# A minibinder against a Haloarcula argentinensis cupin

The binder covers a surface of strands and loops on a cupin type-2 domain-containing protein from Haloarcula argentinensis. Small nonpolar side chains lie there beside a lysine and a histidine, with acidic residues around them. The 65-residue binder meets this surface with two helices, the loop connecting them and a tail. All structures and binding outcomes here come from computation, not measurement.

Target sequence: MSDPLIRRTEDIEYDPVDAADGLEKGVLIGEENGGGNLAIRRFTFAPGGNVPKHTNEIEHEQYVLAGQYTVGIEGDEYDVEAGDSLHIPAGAVHWYRNDGDEPGAFLCAVPTGDDEITLQG

Starting binder: SREEEIARLRAEMERLVEEYREAVRRNGARNTPEVDRAFDRAYAASRRYYEKAGIKPPPYGFLYQ

Predicted complex (target, then binder):
Amino acid sequence: MSDPLIRRTEDIEYDPVDAADGLEKGVLIGEENGGGNLAIRRFTFAPGGNVPKHTNEIEHEQYVLAGQYTVGIEGDEYDVEAGDSLHIPAGAVHWYRNDGDEPGAFLCAVPTGDDEITLQG
Amino acid sequence: SREEEIARLRAEMERLVEEYREAVRRNGARNTPEVDRAFDRAYAASRRYYEKAGIKPPPYGFLYQ
């Protein structure tokens, strides 16, 4: 059984996501400080920001905290706003674009583990 | 042999994924023809590898960032 943990907002460090423009990532609870099964990350998404087409081997569950922006998933486009929830299936081609003047933010929950390409699924 | 072909396809996939990542960096993570082409090549290579290796991809396929 893992130890209880509270992380204070001011203790979370945010880093730019190299594969994106205007996206910063903060790991709120992750593999190294939670129960080992789930991670939750918070992203900030600057006005004019962009995340090109990509895939992930694992599914992503997202909740929009602030702003509004566009998400492409497997050829369809979705406008999302604060309060919306998203499911990005494992392996789905997706992208994000913030064409607005306001920053966006979202939570992203994923299974813990290696996010790199897996040879054995 | 089948094993040699699988290894070759994996190596090709890994090389193209790295080229895609480099293209994204060179282009400031913007949607450019270079980034789009690099993505398509890497994605196609991943599908060839998984098909030959007998690995069932996720429902939509995958290319991890």

Each step is compared with the parent sequence, the best design up to that point. Residues belong to the binder unless marked as the target's.

## The helices and the tail

Step 1 makes the replacements L63K and Y64K, at tail positions with no steady hold on the target. Introduced into this binder, they are a neutral change for predicted binding. The pose shifts, but neither lysine finds a partner.

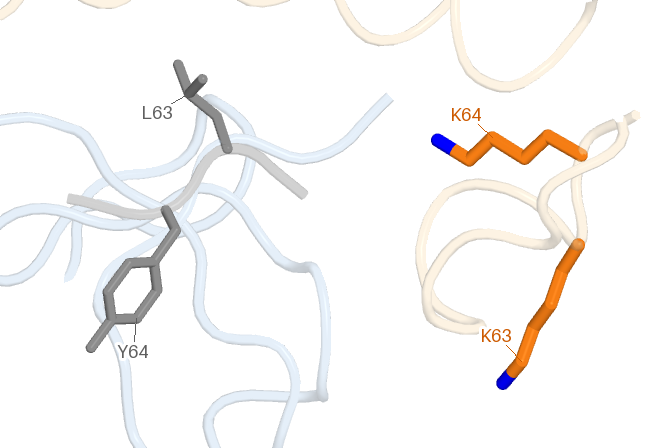
L63K and Y64K, with old side chains gray and new ones orange; target residues, blue in other close-ups, are too distant to draw. The close-ups each come from a single predicted structure, whose polar contacts are dashed; only those that persist from model to model count as bonds in the text.

Step 2 combines V24F, where the first helix rests against target A19 and P52, with G61D at an unengaged tail position. The variant is predicted to lose much of its affinity. It cannot be placed reliably; crowding by the ring or the added charge could be responsible.

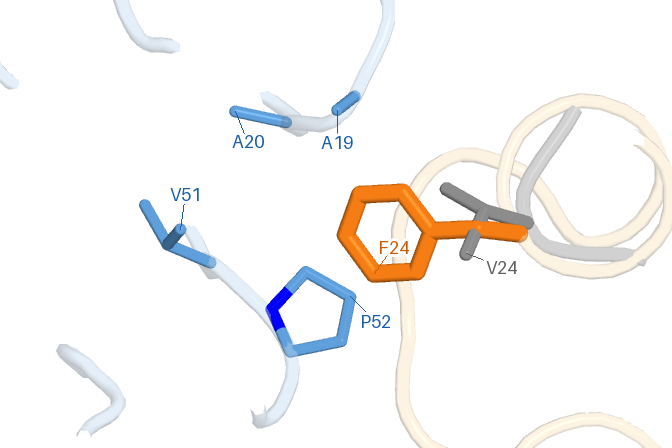
V24F laid onto the parent's pose, beside target A19, A20, V51 and P52.

Step 3 makes P59K and Y64F; the proline grazes target A90 and the tyrosine is free. The computed verdict is essentially unchanged binding. In a shifted pose, K59 pairs backbones with target E57, and F64 covers target V17, A19, V51, P52 and H54. Losses elsewhere, including R30's salt bridge to target D21, may offset this.

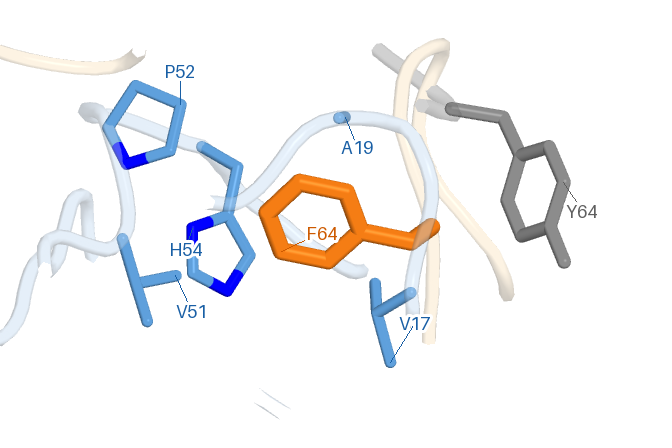
Y64F with target V17, A19, V51, P52 and H54.

Step 4 alters the second helix with V35I and Y50F, where V35 brushes target P52 and Y50 brushes target I117 and T118. The pair is a large setback for predicted binding. No dependable pose emerges, which such light contacts do not explain.

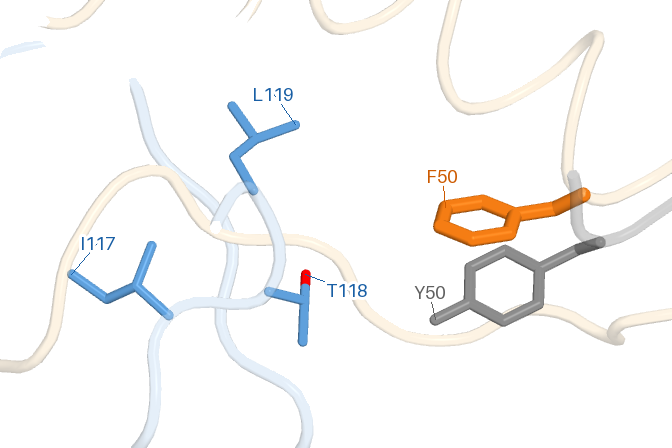
Y50F with target I117, T118 and L119.

## The connecting loop and its neighbours

Step 5 pairs G28K, at the fringe of target D21, with L63G, where the leucine has no lasting contact. The variant gains predicted affinity and becomes the parent sequence. Both new residues only skim the target, but the pose shifts: N31 hydrogen-bonds to the backbone of target K53 and Y64 reaches target A19. The benefit may lie in this reseating.

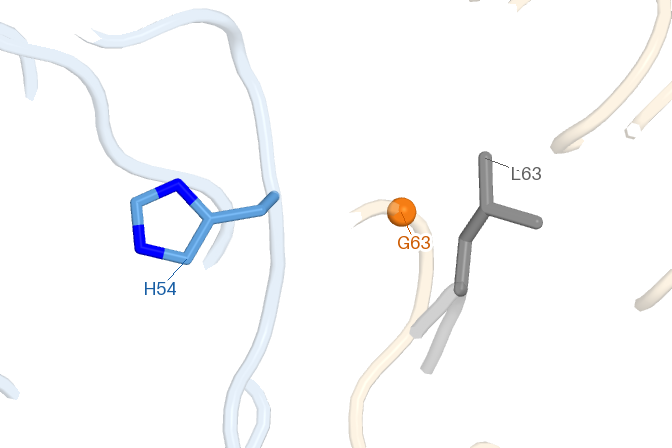
L63G with target H54.

Step 6 makes A29F and F39L. The alanine nestles among target A20, N50 and P52, and the phenylalanine lies on target K53 and V93. The computed verdict is sharply reduced binding. The binder moves, with F29 spreading over target A19 to D21 and L39 losing target V93. Extra bulk in the loop, a missing ring on the helix, or both may spoil the fit.

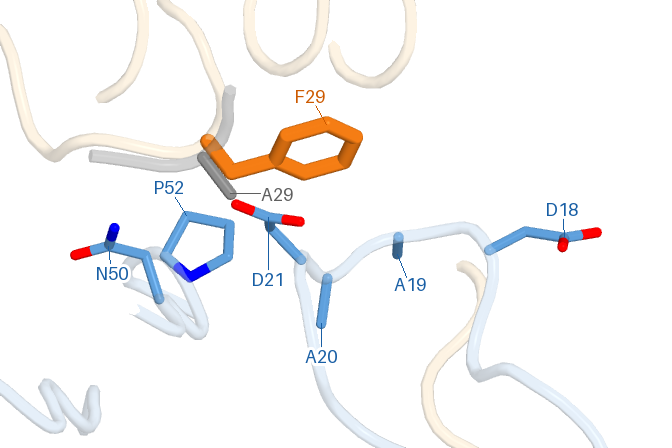
A29F with target A19, A20, D21, N50 and P52.

Step 7 makes Y20P and N31D, replacing two residues that hydrogen-bond to the backbone of target K53. They are a severe setback for predicted binding. The pose becomes uncertain. Proline probably disturbs the helix, and an aspartate side chain cannot donate a hydrogen bond as asparagine does.

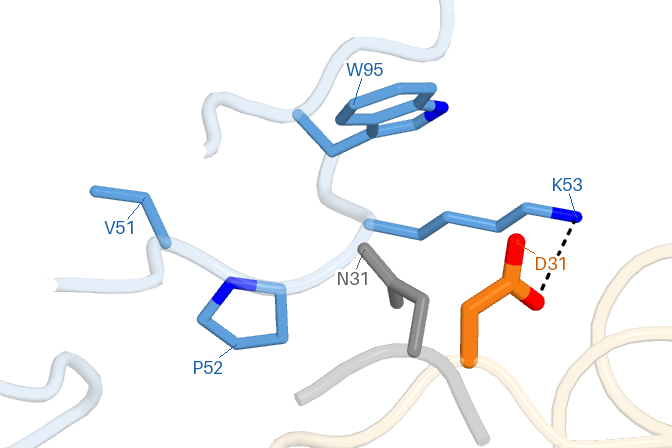
N31D with target V51, P52, K53 and W95.

Step 8 joins R30Q, where arginine leans on target N50, to F39I, where the ring covers target K53 and V93. The variant is expected to lose substantial affinity. In the altered pose both new side chains make only glancing contact, suggesting insufficient reach.

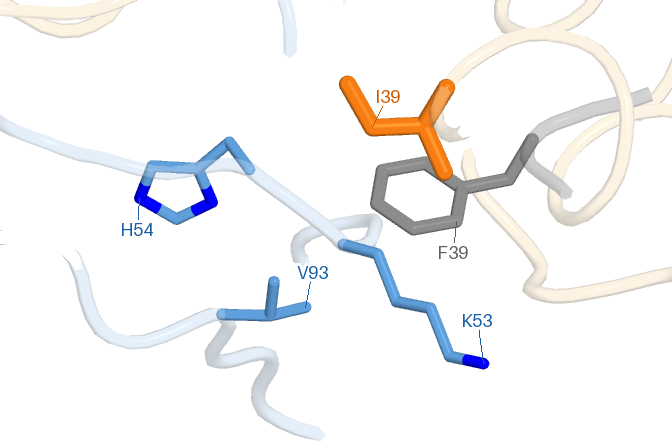
F39I with target K53, H54 and V93.

Step 9 makes N31Q and G61Y; N31 bonds to the backbone of target K53, and G61 skims target T55, N56 and E57. The modelled verdict is greatly reduced binding. Y61 settles on those three residues and Q31 bonds to target N50 instead, while A29 leaves target N50 and P52. The longer amide may displace the loop, though the tyrosine could also be at fault.

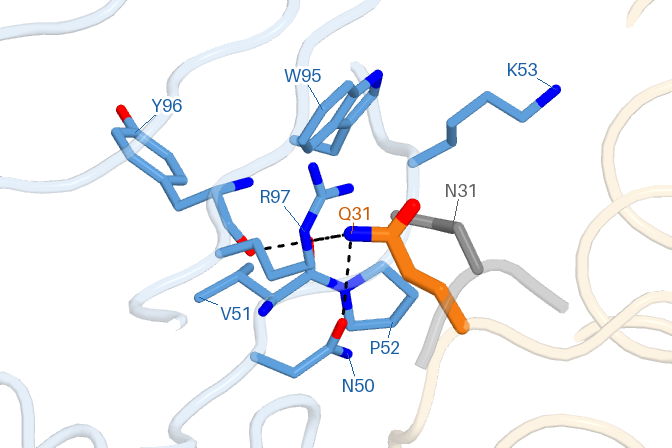
N31Q with target N50, P52, K53 and W95.

Step 10 makes Y20Q and Y64F, changing tyrosines that respectively bond to the backbone of target K53 and rest on target A19. Together they are neutral for predicted binding. Q20 loses the hydrogen bond while F64 adds target H54, so the effects may be small or may cancel.

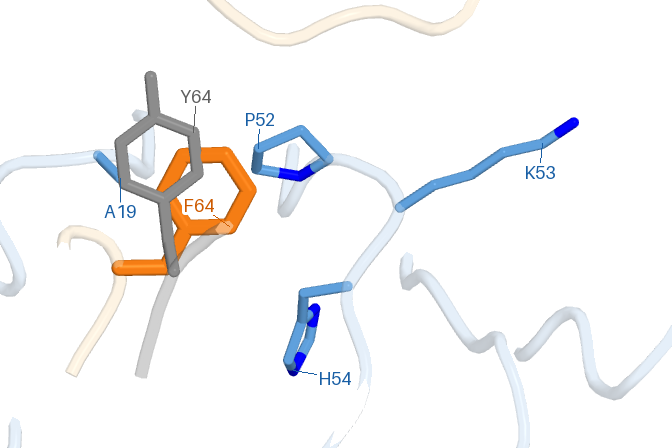
Y64F with target A19, P52, K53 and H54.

Step 11 introduces R30N and Y64N, at residues lying against target N50 and A19 respectively. The variant suffers a large loss of predicted affinity. It has no trustworthy pose; asparagine may be too short at one site or too polar at the other.

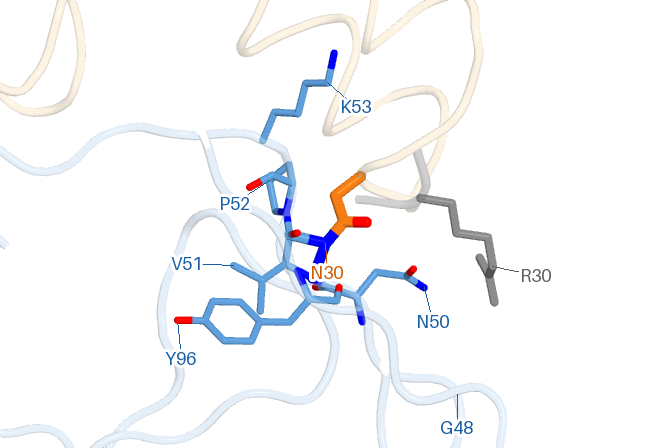
R30N with target G48, N50, P52 and Y96.

## The tail and the surface around target P52

Step 12 pairs D40E, at a currently unengaged position, with F62K, whose backbone hydrogen-bonds to target T55. The computed verdict is about the same binding. The pose shifts, leaving E40 just touching target K53 and K62 just touching target E74. The bonds to target T55 appear dispensable.

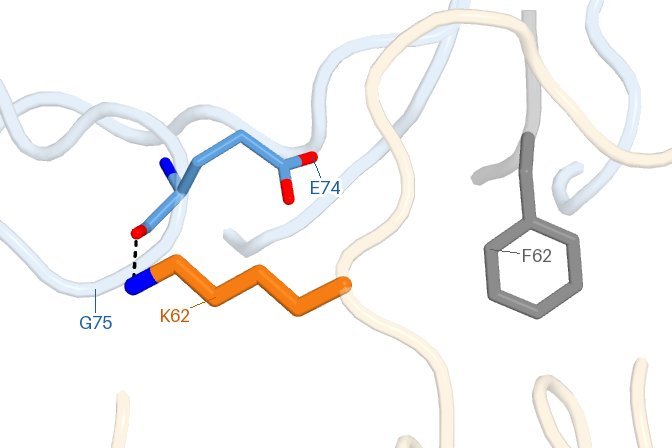
F62K with target E74 and G75.

Step 13 makes Y60E and Y64F; Y60 grazes target T55 and E57, and Y64 sits on target A19. The pair is an improvement for predicted binding and is carried forward. E60 stays peripheral, F64 covers target V17, A19, V51, P52 and H54, and P57 meets target E57. This largely nonpolar patch plausibly suits a ring without a hydroxyl, but Y64F was part of two neutral pairs, so it cannot take sole credit.

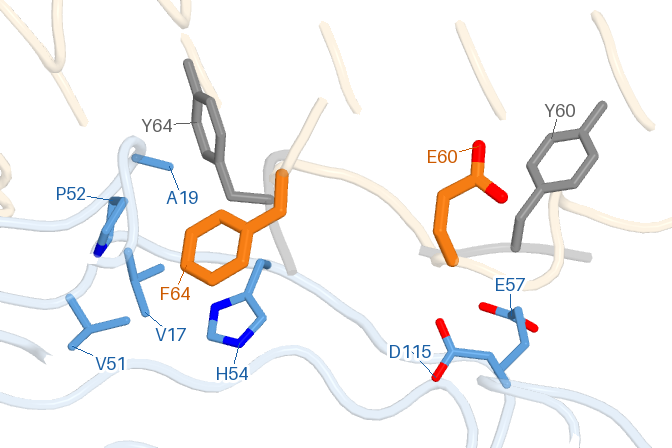
Y60E and Y64F with target V17, A19, V51, P52, H54, E57 and D115.

Step 14 makes A29G, at the alanine against target A20, N50 and P52, and P59M, at the edge of target E57 and D115. The variant is modelled to lose much of its affinity. M59 pairs backbones with target E57 and contacts target I58, but G29 hardly engages and F64 leaves target P52. Losing the methyl group or the rigid proline may loosen the fit.

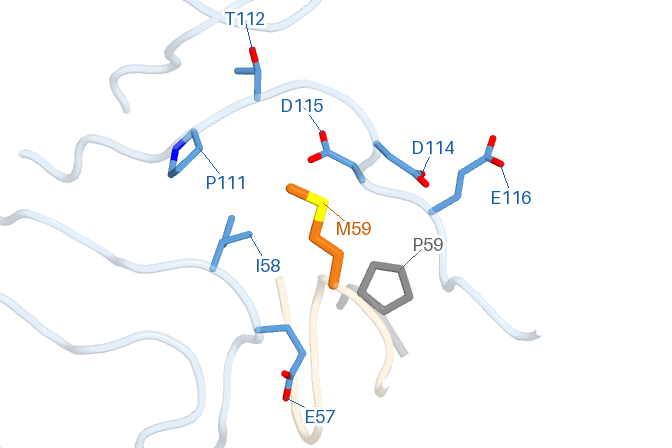
P59M with target E57, I58, P111 and D115.

Step 15 makes Y20W and V24A, where Y20 bonds to the backbone of target K53 and V24 meets target P52. The predicted verdict is little change in binding. W20 lacks the bond and A24 contacts target A19; a new salt bridge from R25 to target D18 may compensate.

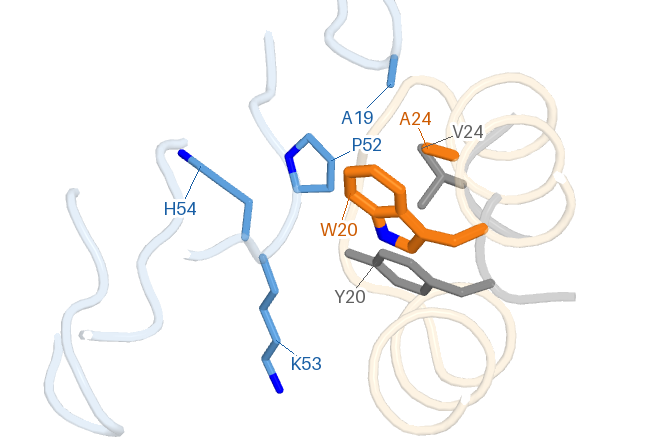
Y20W and V24A with target A19, P52, K53 and H54.

Step 16 combines E60F, lightly touching target T55 and N56, with F64Y, on the patch around target V51. The replacements are a neutral change for modelled binding. The pose shifts: F60 pairs backbones with target T55, Y64 moves to target I58, and F62 takes up target A19. The tail seems to have more than one workable arrangement.

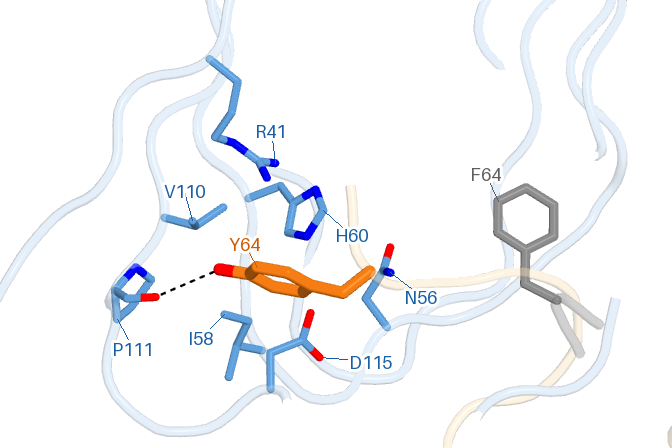
F64Y with target R41, N56, I58 and H60.

## The charged contacts around target K53

Step 17 makes D36S and Y43D in the second helix, where D36 forms a salt bridge with target K53 and Y43 rests on target V93. The variant gains computed affinity and is the new parent sequence. S36 hydrogen-bonds to target K53, D43 only brushes target T55, and N31 and F39 add packing against target K53 and H54 respectively. Smaller side chains may let their neighbours settle closer, though neither replacement is tested alone.

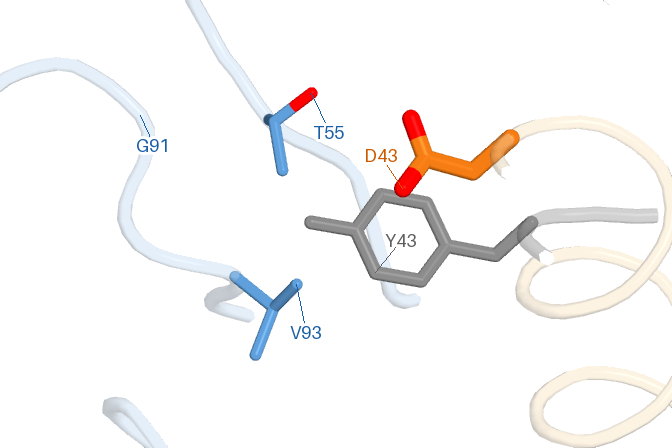
Y43D with target T55, G91 and V93.

Step 18 makes Y20D and K56R; Y20 bonds to the backbone of target K53, and K56 forms a salt bridge with target D115. The computed verdict is reduced binding. Both interactions vanish, and N31 also releases target K53. These losses together probably account for the decline.

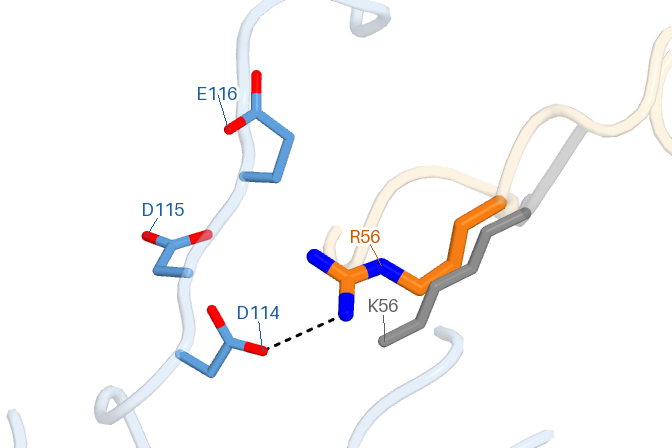
K56R with target D114, D115 and E116.

Step 19 makes R30A and D40S. R30 lies along target N50 and the like-charged R97 while pairing with target D99, and D40 pairs with target K53. The replacements are a setback for predicted binding. A30 retains only target N50, S40 has no partner, and N31 loses its hydrogen bond, so the missing polar interactions are a likely cause.

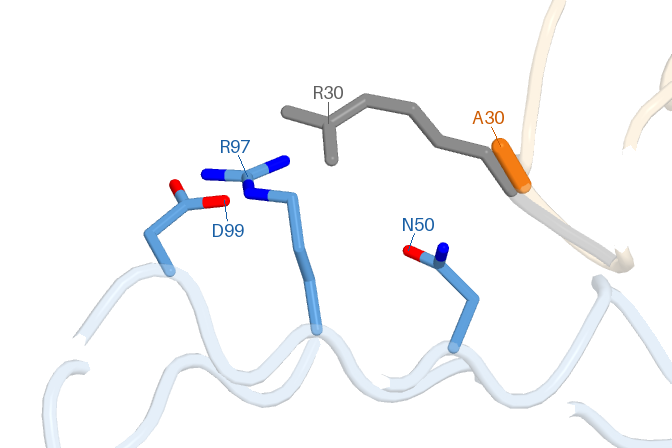
R30A with target N50, R97 and D99.

## The interface as a whole

The best design is that of step 17, carrying G28K, D36S, Y43D, Y60E, L63G and Y64F. It is predicted to bind far better than the starting binder, with a confidently modelled interface.

Final binder: SREEEIARLRAEMERLVEEYREAVRRNKARNTPEVSRAFDRADAASRRYYEKAGIKPPPEGFGFQ

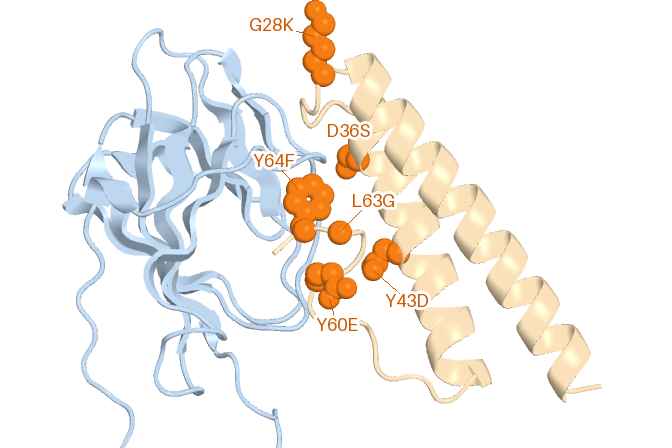
The final complex, with the target pale blue, the binder pale orange and side chains that differ from the start as orange spheres.

The predictions favor a binder that surrounds target K53. Y20 and N31 hydrogen-bond to its backbone, S36 and D40 supply a small polar partner and a countercharge, and aromatic F39 lies across it and target H54, T55 and V93. In the connecting loop, they favor compact alanine at 29, asparagine at 31 and a long, positive arginine at 30 that reaches target D99.

In the favored tail, F64 lays a nonpolar ring on target A19, V51, P52 and H54, and K56 pairs with target D115. Target E57 is held by P57, the backbone of P59 and a salt bridge from R47 in the second helix. Positions 60, 62 and 63 accept varied side chains.

Since all replacements come in pairs, the cautions about single positions are inferences. Every pair altering 29, 30, 31, 39 or 61 lowers predicted binding, as does the seemingly mild V35I with Y50F. Position 20 tolerates glutamine or tryptophan in the pairs tried, whereas proline and aspartate there accompany losses. Above all, the predictions argue against adding contacts elsewhere at the expense of the connecting loop's fit.